# Shaping a nanobody against glutathione S-transferase

The target is glutathione S-transferase from Actinomycetota.

Target sequence, possibly a single domain of the protein: MTTSTPILHITERSLWEAARARGTYEMSTRGRTLQEEGFIHCSTRAQLPRTAAFYEGVDDLVVLVVDPSRLDAPVKYEAAKPGGEEFPHVYGPIPVDAVVDVETWD

Starting nanobody, numbered sequentially rather than by an antibody scheme: QVQLVESGGGLVRTGGSLRLSCAASGSLDGAINMKWYRQAPGLQREWIATILRDGTTNYASSVEGRFTGSRENEETVYLYLNNLEPEDTAVYYCEVRLWLTGVAYWGQGTQVTVSS

Modelled complex:
């Protein structure tokens, strides 16, 4: 089995800590829930700085390093427009044990 | 840019039903999920349903079992409101949000009034 490339999700530390207590992470970008948005927006490592720009002014951010092979939900690579850059979207909860590392975003 | 037009609102009695529709036009780049919100007078806007591209619909607990979402195509969705109660009285809005930029587009809303 080859190790899959991780996908990254930037979020507030408080949201991650709450997810750790529950066993699943169910938030999307900037306080929207998975249910409300329909998916959890993620990035590749190269894409992360662009995504992080939308969190300007938000303190105490963390980056969840997710192993896609540990997800039950589909991961779909989707572009904002035809032919555009594709971002990984997780269409379901992220189990806490799928998060293999947590990095501080400064 | 995206324009959204809601329709189908009206006055109905308690226990009645309505079908709301939302039609989008313009560039939908990145706006693949269409969402329904409502706002009663003096209250904050409440998320009620999200209709995914494939028609799968997520619901707020306040409406689950009574409201049903469906998608006709990439530009048009419906919300079937059943077993309406006076507490469902609100302006119902459709929203798409461009997930790459975070920009949200809203329709003008359609009024639903439920009388006893």
């Amino acid at each position: 089995m080859t190790t899959s490339t991780p996908i990254l999700h930037i979020t507030e530390r408080s949201l991650w800590e709450a997810a750790r207590a529950r066993g699943t992470y169910e938030m999307s970008t900037r306080g929207r829930t998975l249910q409300e948005e329909g998916f959890i927006h993620c990035s590749t490592r190269a894409q992360l700085p662009r995504t992080a720009a939308f969190y300007e002014g938000v303190d105490d951010l963390v980056v969840l390093v997710v192993d896609p092979s540990r997800l039950d939900a589909p991961v779909k690579y989707e572009a904002a427009k035809p032919g555009g850059e594709e971002f990984p979207h997780v269409y379901g909860p992220i189990p806490v044990d799928a998060v293999v590392d947590v990095e501080t975003w400064d | 840019q995206v324009q959204l037009v809601e329709s189908g609102g009206g006055l109905v009695r308690t226990g009645g039903s309505l079908r709301l529709s939302c039609a989008a036009s313009g560039s939908l780049d990145g706006a693949i999920n269409m969402k329904w919100y409502r706002q009663a007078p003096g209250l904050q806007r409440e998320w009620i349903a999200t209709i995914l591209r494939d028609g799968t619909t997520n619901y707020a607990s306040s409406v689950e079992g009574r409201f049903t979402g469906s998608r006709e195509n990439e530009e048009t969705v419906y919300l079937y409101l059943n077993n309406l109660e006076p507490e469902d009285t609100a302006v119902y809005y459709c929203e798409v949000r461009l997930w790459l930029t975070g920009v949200a587009y809203w329709g003008q809303g359609t009024q639903v009034t439920v009388s006893s």

None of these binders has been made or tested, so every structure and binding effect is a prediction.

## CDR2 and the target's Glu36

What does T50V, in the binder's CDR2, do to the starting design?

The modelled interaction gets weaker. The binder's Thr50 hydrogen-bonds to the backbone of the target's Glu36, whereas the valine variant cannot be placed reliably on the target. Valine has nearly the shape of threonine but no hydroxyl, so the missing bond is the likely cause. The starting sequence remains the working design.

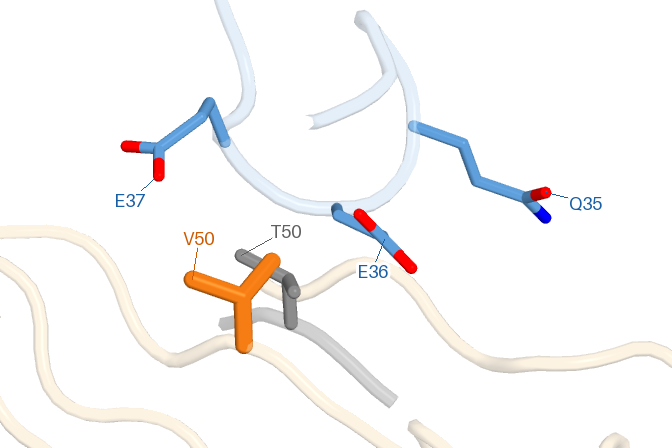
T50V, with the old side chain in gray, the new one in orange, and the target's Gln35, Glu36 and Glu37 in blue. These views use one predicted model apiece and draw its polar contacts as dashes; the description keeps to bonds found in a majority of the models.

## CDR3 and the target's arginines

How does the binder fare with R97W in CDR3?

This change is predicted to be beneficial. The binder's Arg97 forms a salt bridge with the target's Glu37, but also lies against the positively charged Arg32. Tryptophan packs against both, as well as the target's Thr29 and Arg30. Relief from repulsion and a broader contact surface probably outweigh the loss of the salt bridge and of a hydrogen bond from binder Tyr37 to target Glu36. R97W enters the working design.

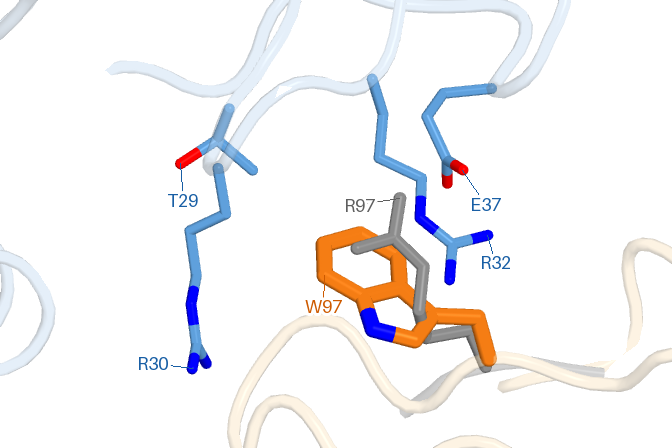
R97W beside the target's Thr29, Arg30, Arg32 and Glu37.

What follows from E95G, two positions earlier in the loop?

The modelled interaction becomes much weaker, and Glu95 stays. This binder glutamate forms a salt bridge with the target's Arg32, and with glycine no dependable complex emerges. Losing the charge pair is a plausible explanation, though glycine may also loosen the base of CDR3.

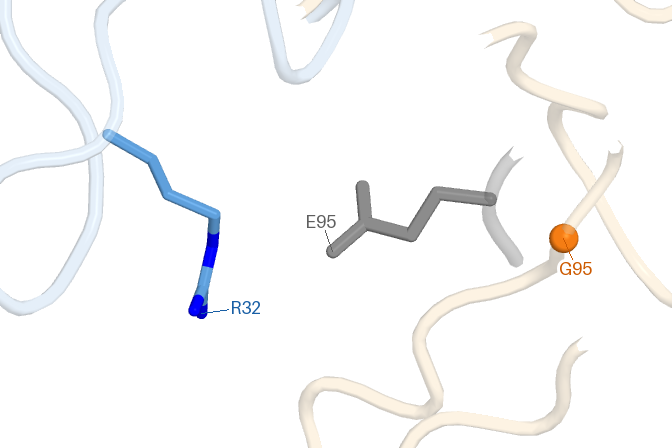
E95G with the target's Arg32.

What is the effect of T101P, further along CDR3?

The modelled interaction gets stronger, and the working design now carries R97W/T101P. The binder's Thr101 only grazes the target's Arg30 and Phe54, while proline rests against Phe54 and makes a backbone hydrogen bond to Arg30. Binder Arg53 also gains a bond to the backbone of target Ala79, and binder Trp99 trades the target's Phe39 and Ala80 for Thr29 and Thr51. Proline's nonpolar ring suits an aromatic neighbor and may steady the loop.

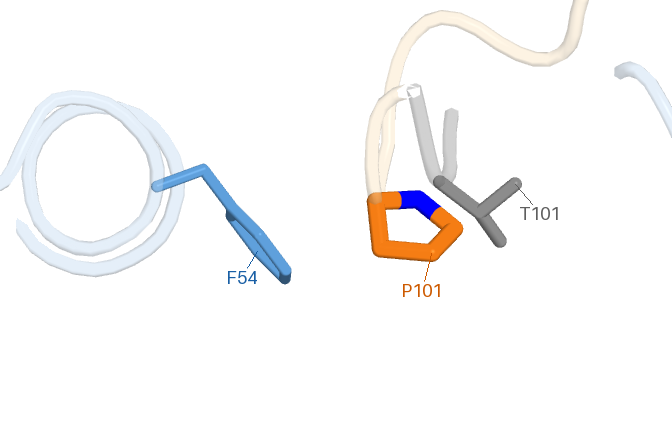
T101P next to the target's Phe54.

Next door in the binder, what does G102E do?

It is predicted to be deleterious and is dropped. The binder's Gly102 scarcely reaches the target's Arg30, whereas glutamate forms a salt bridge with it, and binder Trp97 picks up contact with target His41. These gains do not explain the result. Perhaps the loop needs glycine's backbone freedom.

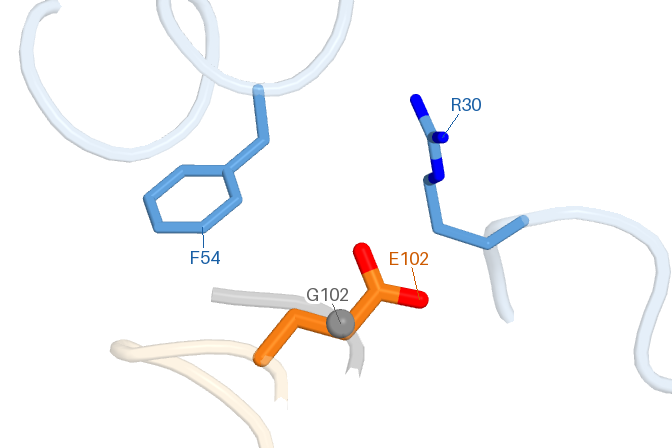
G102E with the target's Arg30 and Phe54.

## Polar and nonpolar contacts across the three loops

How does N33I in CDR1 affect the design?

The prediction is strongly deleterious, so Asn33 is retained. This binder asparagine hydrogen-bonds to the backbone of the target's Glu37, while isoleucine leans on the target's Phe39 instead. CDR1 gains backbone bonds to target Ala80 and Lys81, but other contacts go, including the packing of binder Lys35 against target Glu37. A nonpolar contact seems a poor substitute for the asparagine's bond.

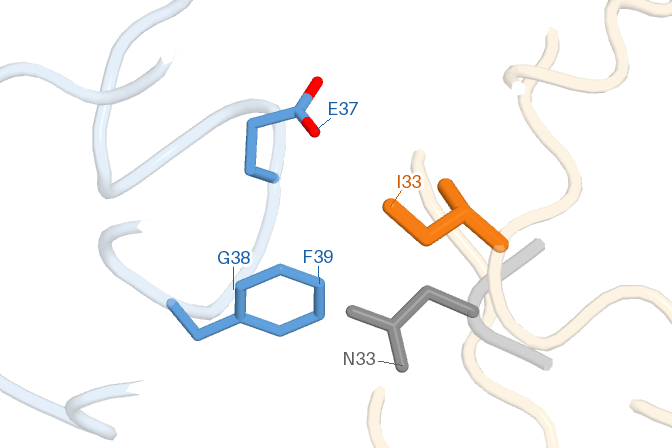
N33I near the target's Glu37, Gly38 and Phe39.

What happens with W99K, in the middle of CDR3?

The modelled interaction weakens sharply, and the change is discarded. The binder's Trp99 sits among the target's Thr29, His41, Thr51 and Phe87 and hydrogen-bonds to Tyr55. Lysine still meets His41, Thr51 and Phe87, and bonds to the target's Ser43 and the backbone of Cys42. Those bonds probably cannot repay the loss of a broad ring and the cost of partly burying a charge.

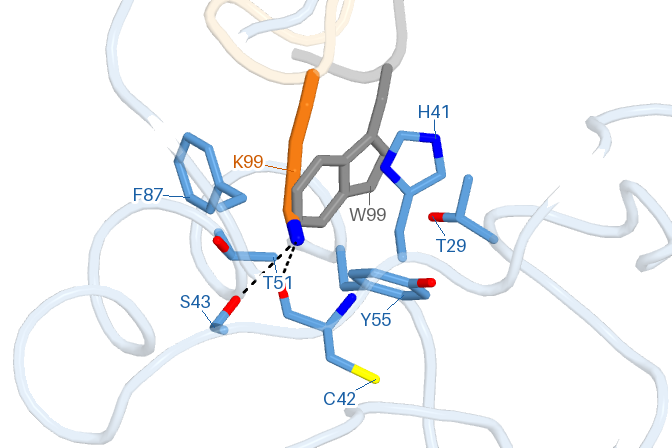
W99K among the target's Thr29, His41, Cys42, Ser43, Thr51, Tyr55 and Phe87.

Back in CDR2, what comes of T50I?

It is predicted to be strongly deleterious, and Thr50 stays. Isoleucine cannot reproduce the threonine's hydrogen bond to the backbone of target Glu36, and the variant has no trustworthy placement. As with valine, the missing hydroxyl is the likely problem, and extra bulk may add to it.

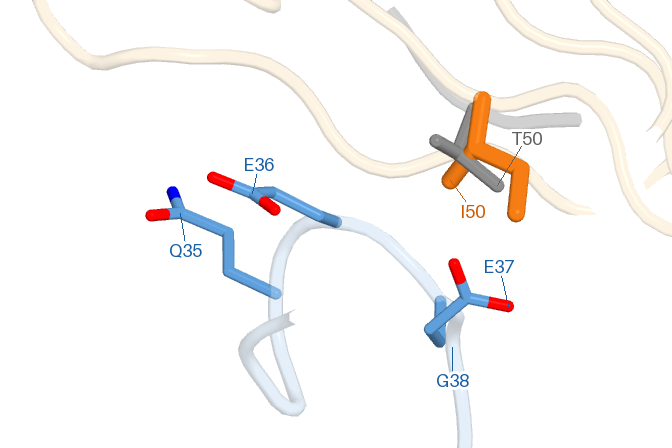
T50I alongside the target's Gln35, Glu36, Glu37 and Gly38.

What does L28I do in CDR1?

The modelled interaction gets much weaker, so the working design keeps Leu28. This binder leucine only brushes the target's Ala80, yet isoleucine leaves the binding geometry unresolved. The contacts do not account for so large an effect. Branching nearer the backbone might disturb the shape of CDR1.

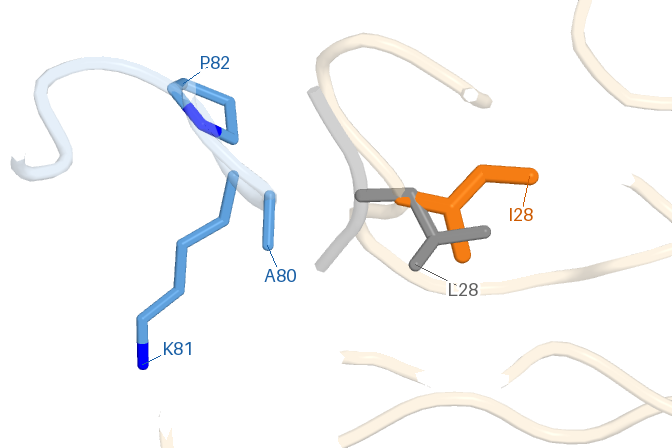
L28I with the target's Ala80, Lys81 and Pro82.

## The middle of CDR3 and the target's aromatic patch

How does the design respond to L100Y?

The change is predicted to be deleterious and is not kept. The binder's Leu100 lies against the target's Phe54 and Phe87. Tyrosine holds on to Phe87 but exchanges Phe54 for the target's Arg50, while binder Trp99 loses target Thr29 and Thr51 and gains Phe39. The larger, more polar side chain may fit this patch less well and displace its neighbor.

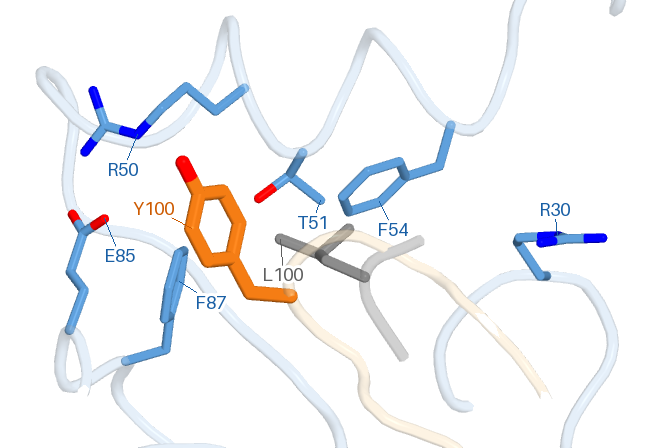
L100Y amid the target's Arg30, Arg50, Thr51, Phe54, Glu85 and Phe87.

How does the design respond to L100P?

Here the modelled interaction gets stronger. Proline preserves leucine's contacts with the target's Phe54 and Phe87 and adds Thr51, although binder Trp99 gives up Thr51 and Phe87. In CDR1, Ser27 gains a backbone bond to target Lys81, and Ile32 settles against target Phe39 and Glu78. A compact nonpolar ring appears to suit the patch, and adjacent prolines may stiffen the loop. The working design becomes R97W/L100P/T101P.

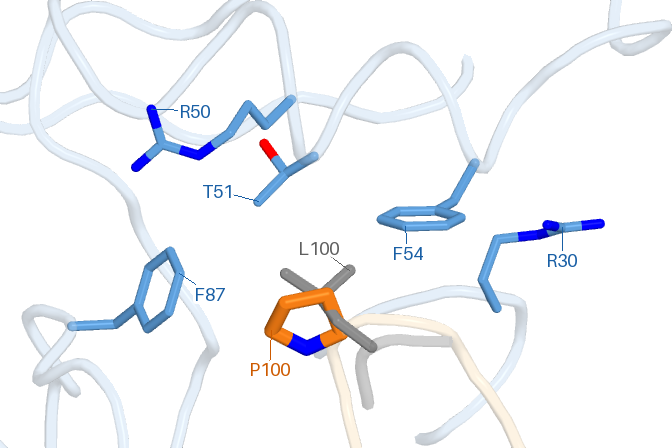
L100P amid the target's Arg30, Arg50, Thr51, Phe54 and Phe87.

With both prolines in place, what does W99N do?

A much weaker modelled interaction results, and Trp99 is retained. The binder's tryptophan now packs against the target's Thr29, Arg30, His41, Phe54 and Tyr55, whereas asparagine makes only glancing contacts. Binder Leu52 also loses its contact with target Phe39. Together with the lysine trial, this suggests that the site needs a large ring to fill it.

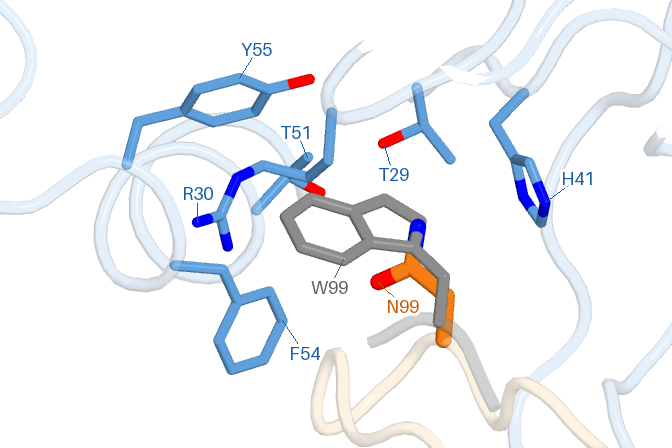
W99N among the target's Thr29, Arg30, His41, Thr51, Phe54 and Tyr55.

## Around the target's Lys81, Gln35 and Arg32

What is the effect of S27N in CDR1?

It is predicted to be deleterious, so Ser27 stays. The backbone of this binder serine hydrogen-bonds to the target's Lys81. Asparagine hardly meets that lysine, and binder Leu98 loses its packing there too. The new side chain may shift the local backbone, though the lost bond need not be the whole explanation.

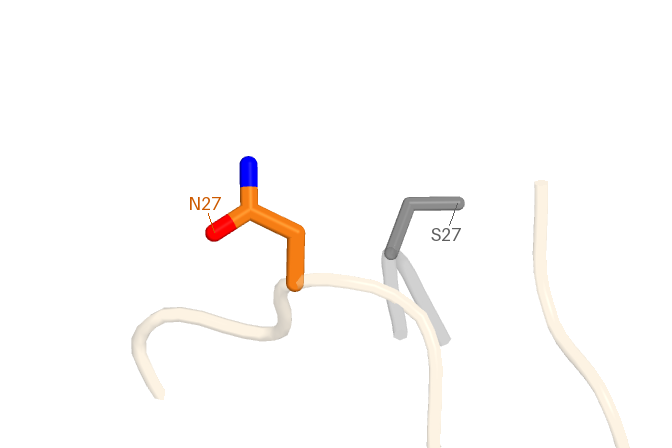
S27N, with the old binder overlaid on the new pose and no target residue near enough to draw.

What does Y59L, in CDR2, do to the design?

The change is predicted to be neutral and is not adopted. The binder's Tyr59 bonds to the target's Gln35 through its backbone, and leucine does the same. The aromatic ring apparently contributes little.

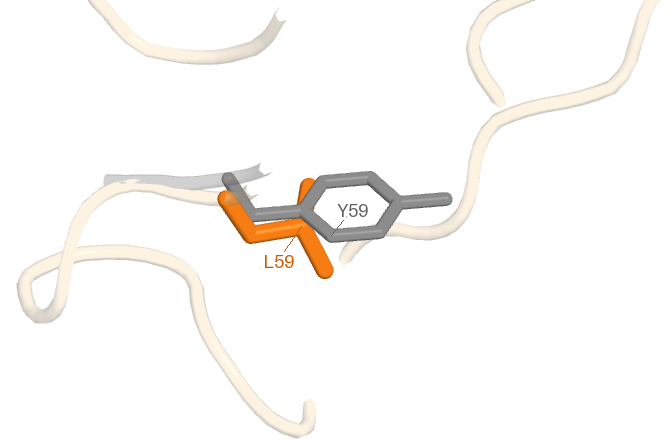
Y59L, with no target residue close enough to show.

What about Y59G at the same position?

The modelled interaction is about as strong as before, and the working design keeps Tyr59. Glycine maintains the backbone bond to the target's Gln35. In CDR1, Asp29 gains contacts with target Ala80 and Lys81, while Ser27 loses its bond to Lys81 and Ile32 leaves target Phe39 and Glu78. These shifts may roughly cancel.

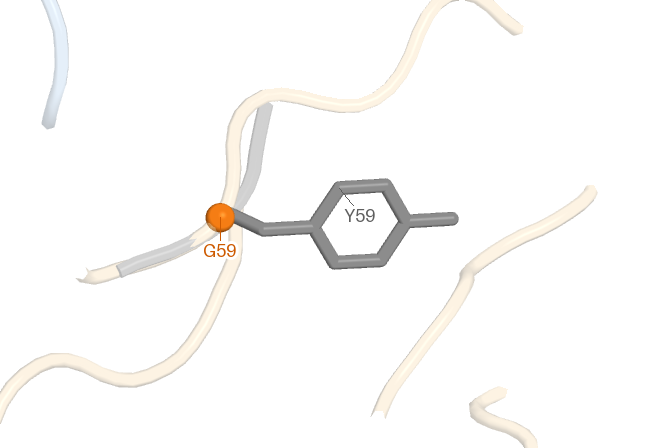
Y59G, with no target residue within drawing range.

In CDR3, how does W97Y compare with the working design?

The modelled interaction gets weaker, and Trp97 stays. The binder's tryptophan spans the target's Thr29, Arg30, Arg32 and Glu37, but tyrosine covers only Thr29 and Arg32. Binder Pro100 also loses target Thr51. The smaller ring probably covers too little surface, despite a new hydrogen bond from binder Asn33 to target Glu37.

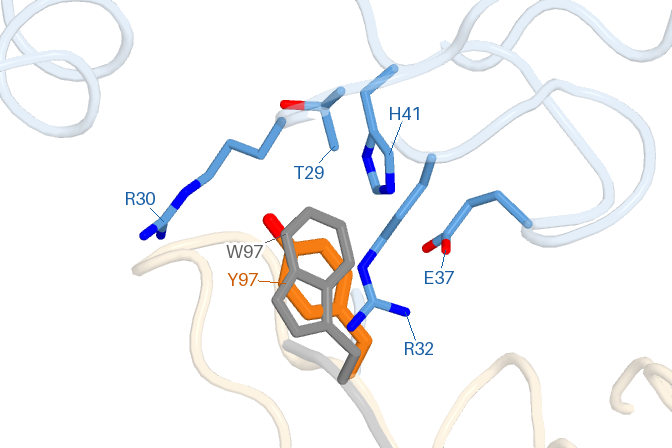
W97Y beside the target's Thr29, Arg30, Arg32, Glu37 and His41.

What happens when Y59D puts a negative charge in CDR2?

The predicted effect is neutral, leaving the working design as it is. Aspartate retains the backbone bond to the target's Gln35, and binder Arg53 gains one to the backbone of target Ala79. As with leucine and glycine, the backbone seems to supply what this position contributes.

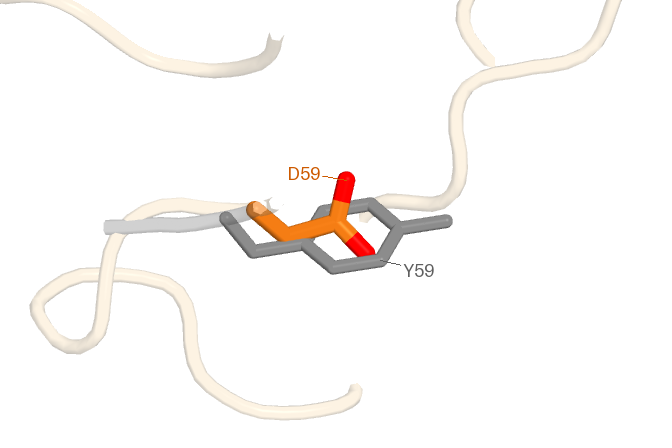
Y59D, with no target residue near enough to appear.

## What this target wants from a binder

The best design is R97W/L100P/T101P, whose modelled interaction is much stronger than that of the starting nanobody and whose interface is predicted with confidence.

Its sequence: QVQLVESGGGLVRTGGSLRLSCAASGSLDGAINMKWYRQAPGLQREWIATILRDGTTNYASSVEGRFTGSRENEETVYLYLNNLEPEDTAVYYCEVWLWPPGVAYWGQGTQVTVSS

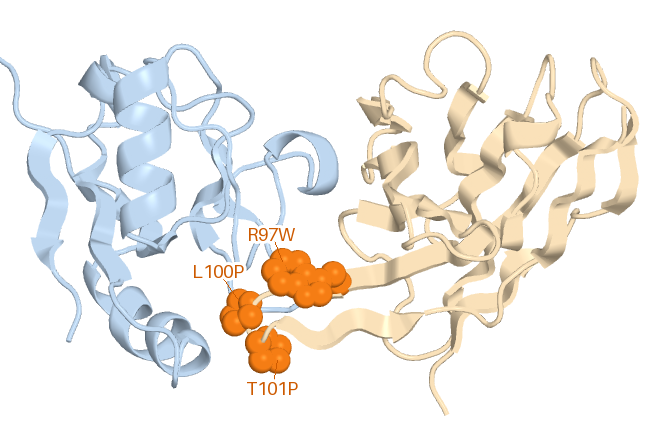
The whole final complex, with the target in pale blue, the binder in pale orange and the side chains of R97W/L100P/T101P as orange spheres.

The predictions favor a CDR3 that combines broad aromatic rings with compact, rigid ones. Tryptophan at binder position 97 covers the target's Thr29, Arg30, Arg32 and Glu37, and tryptophan at 99 fills the site by His41, Phe54 and Tyr55. Prolines at 100 and 101 both meet the target's Phe54, with Pro100 also reaching Thr51 and Phe87.

They also favor keeping the binder's polar anchors: acidic Glu95 opposite the target's Arg32, and the hydroxyl of Thr50 and amide of Asn33 for the target's backbone at Glu36 and Glu37. The binder's Ser27, Leu28 and Gly102 are each preferred to the one alternative tried, possibly for reasons of loop shape. Position 59, which bonds through its backbone, tolerates very different side chains.

The predictions argue against nonpolar replacements at binder positions 33 and 50, arginine or tyrosine at 97, lysine or asparagine at 99, and tyrosine at 100. They also caution against judging a change by one attractive contact, since glutamate at 102 gains a salt bridge while the modelled interaction gets weaker.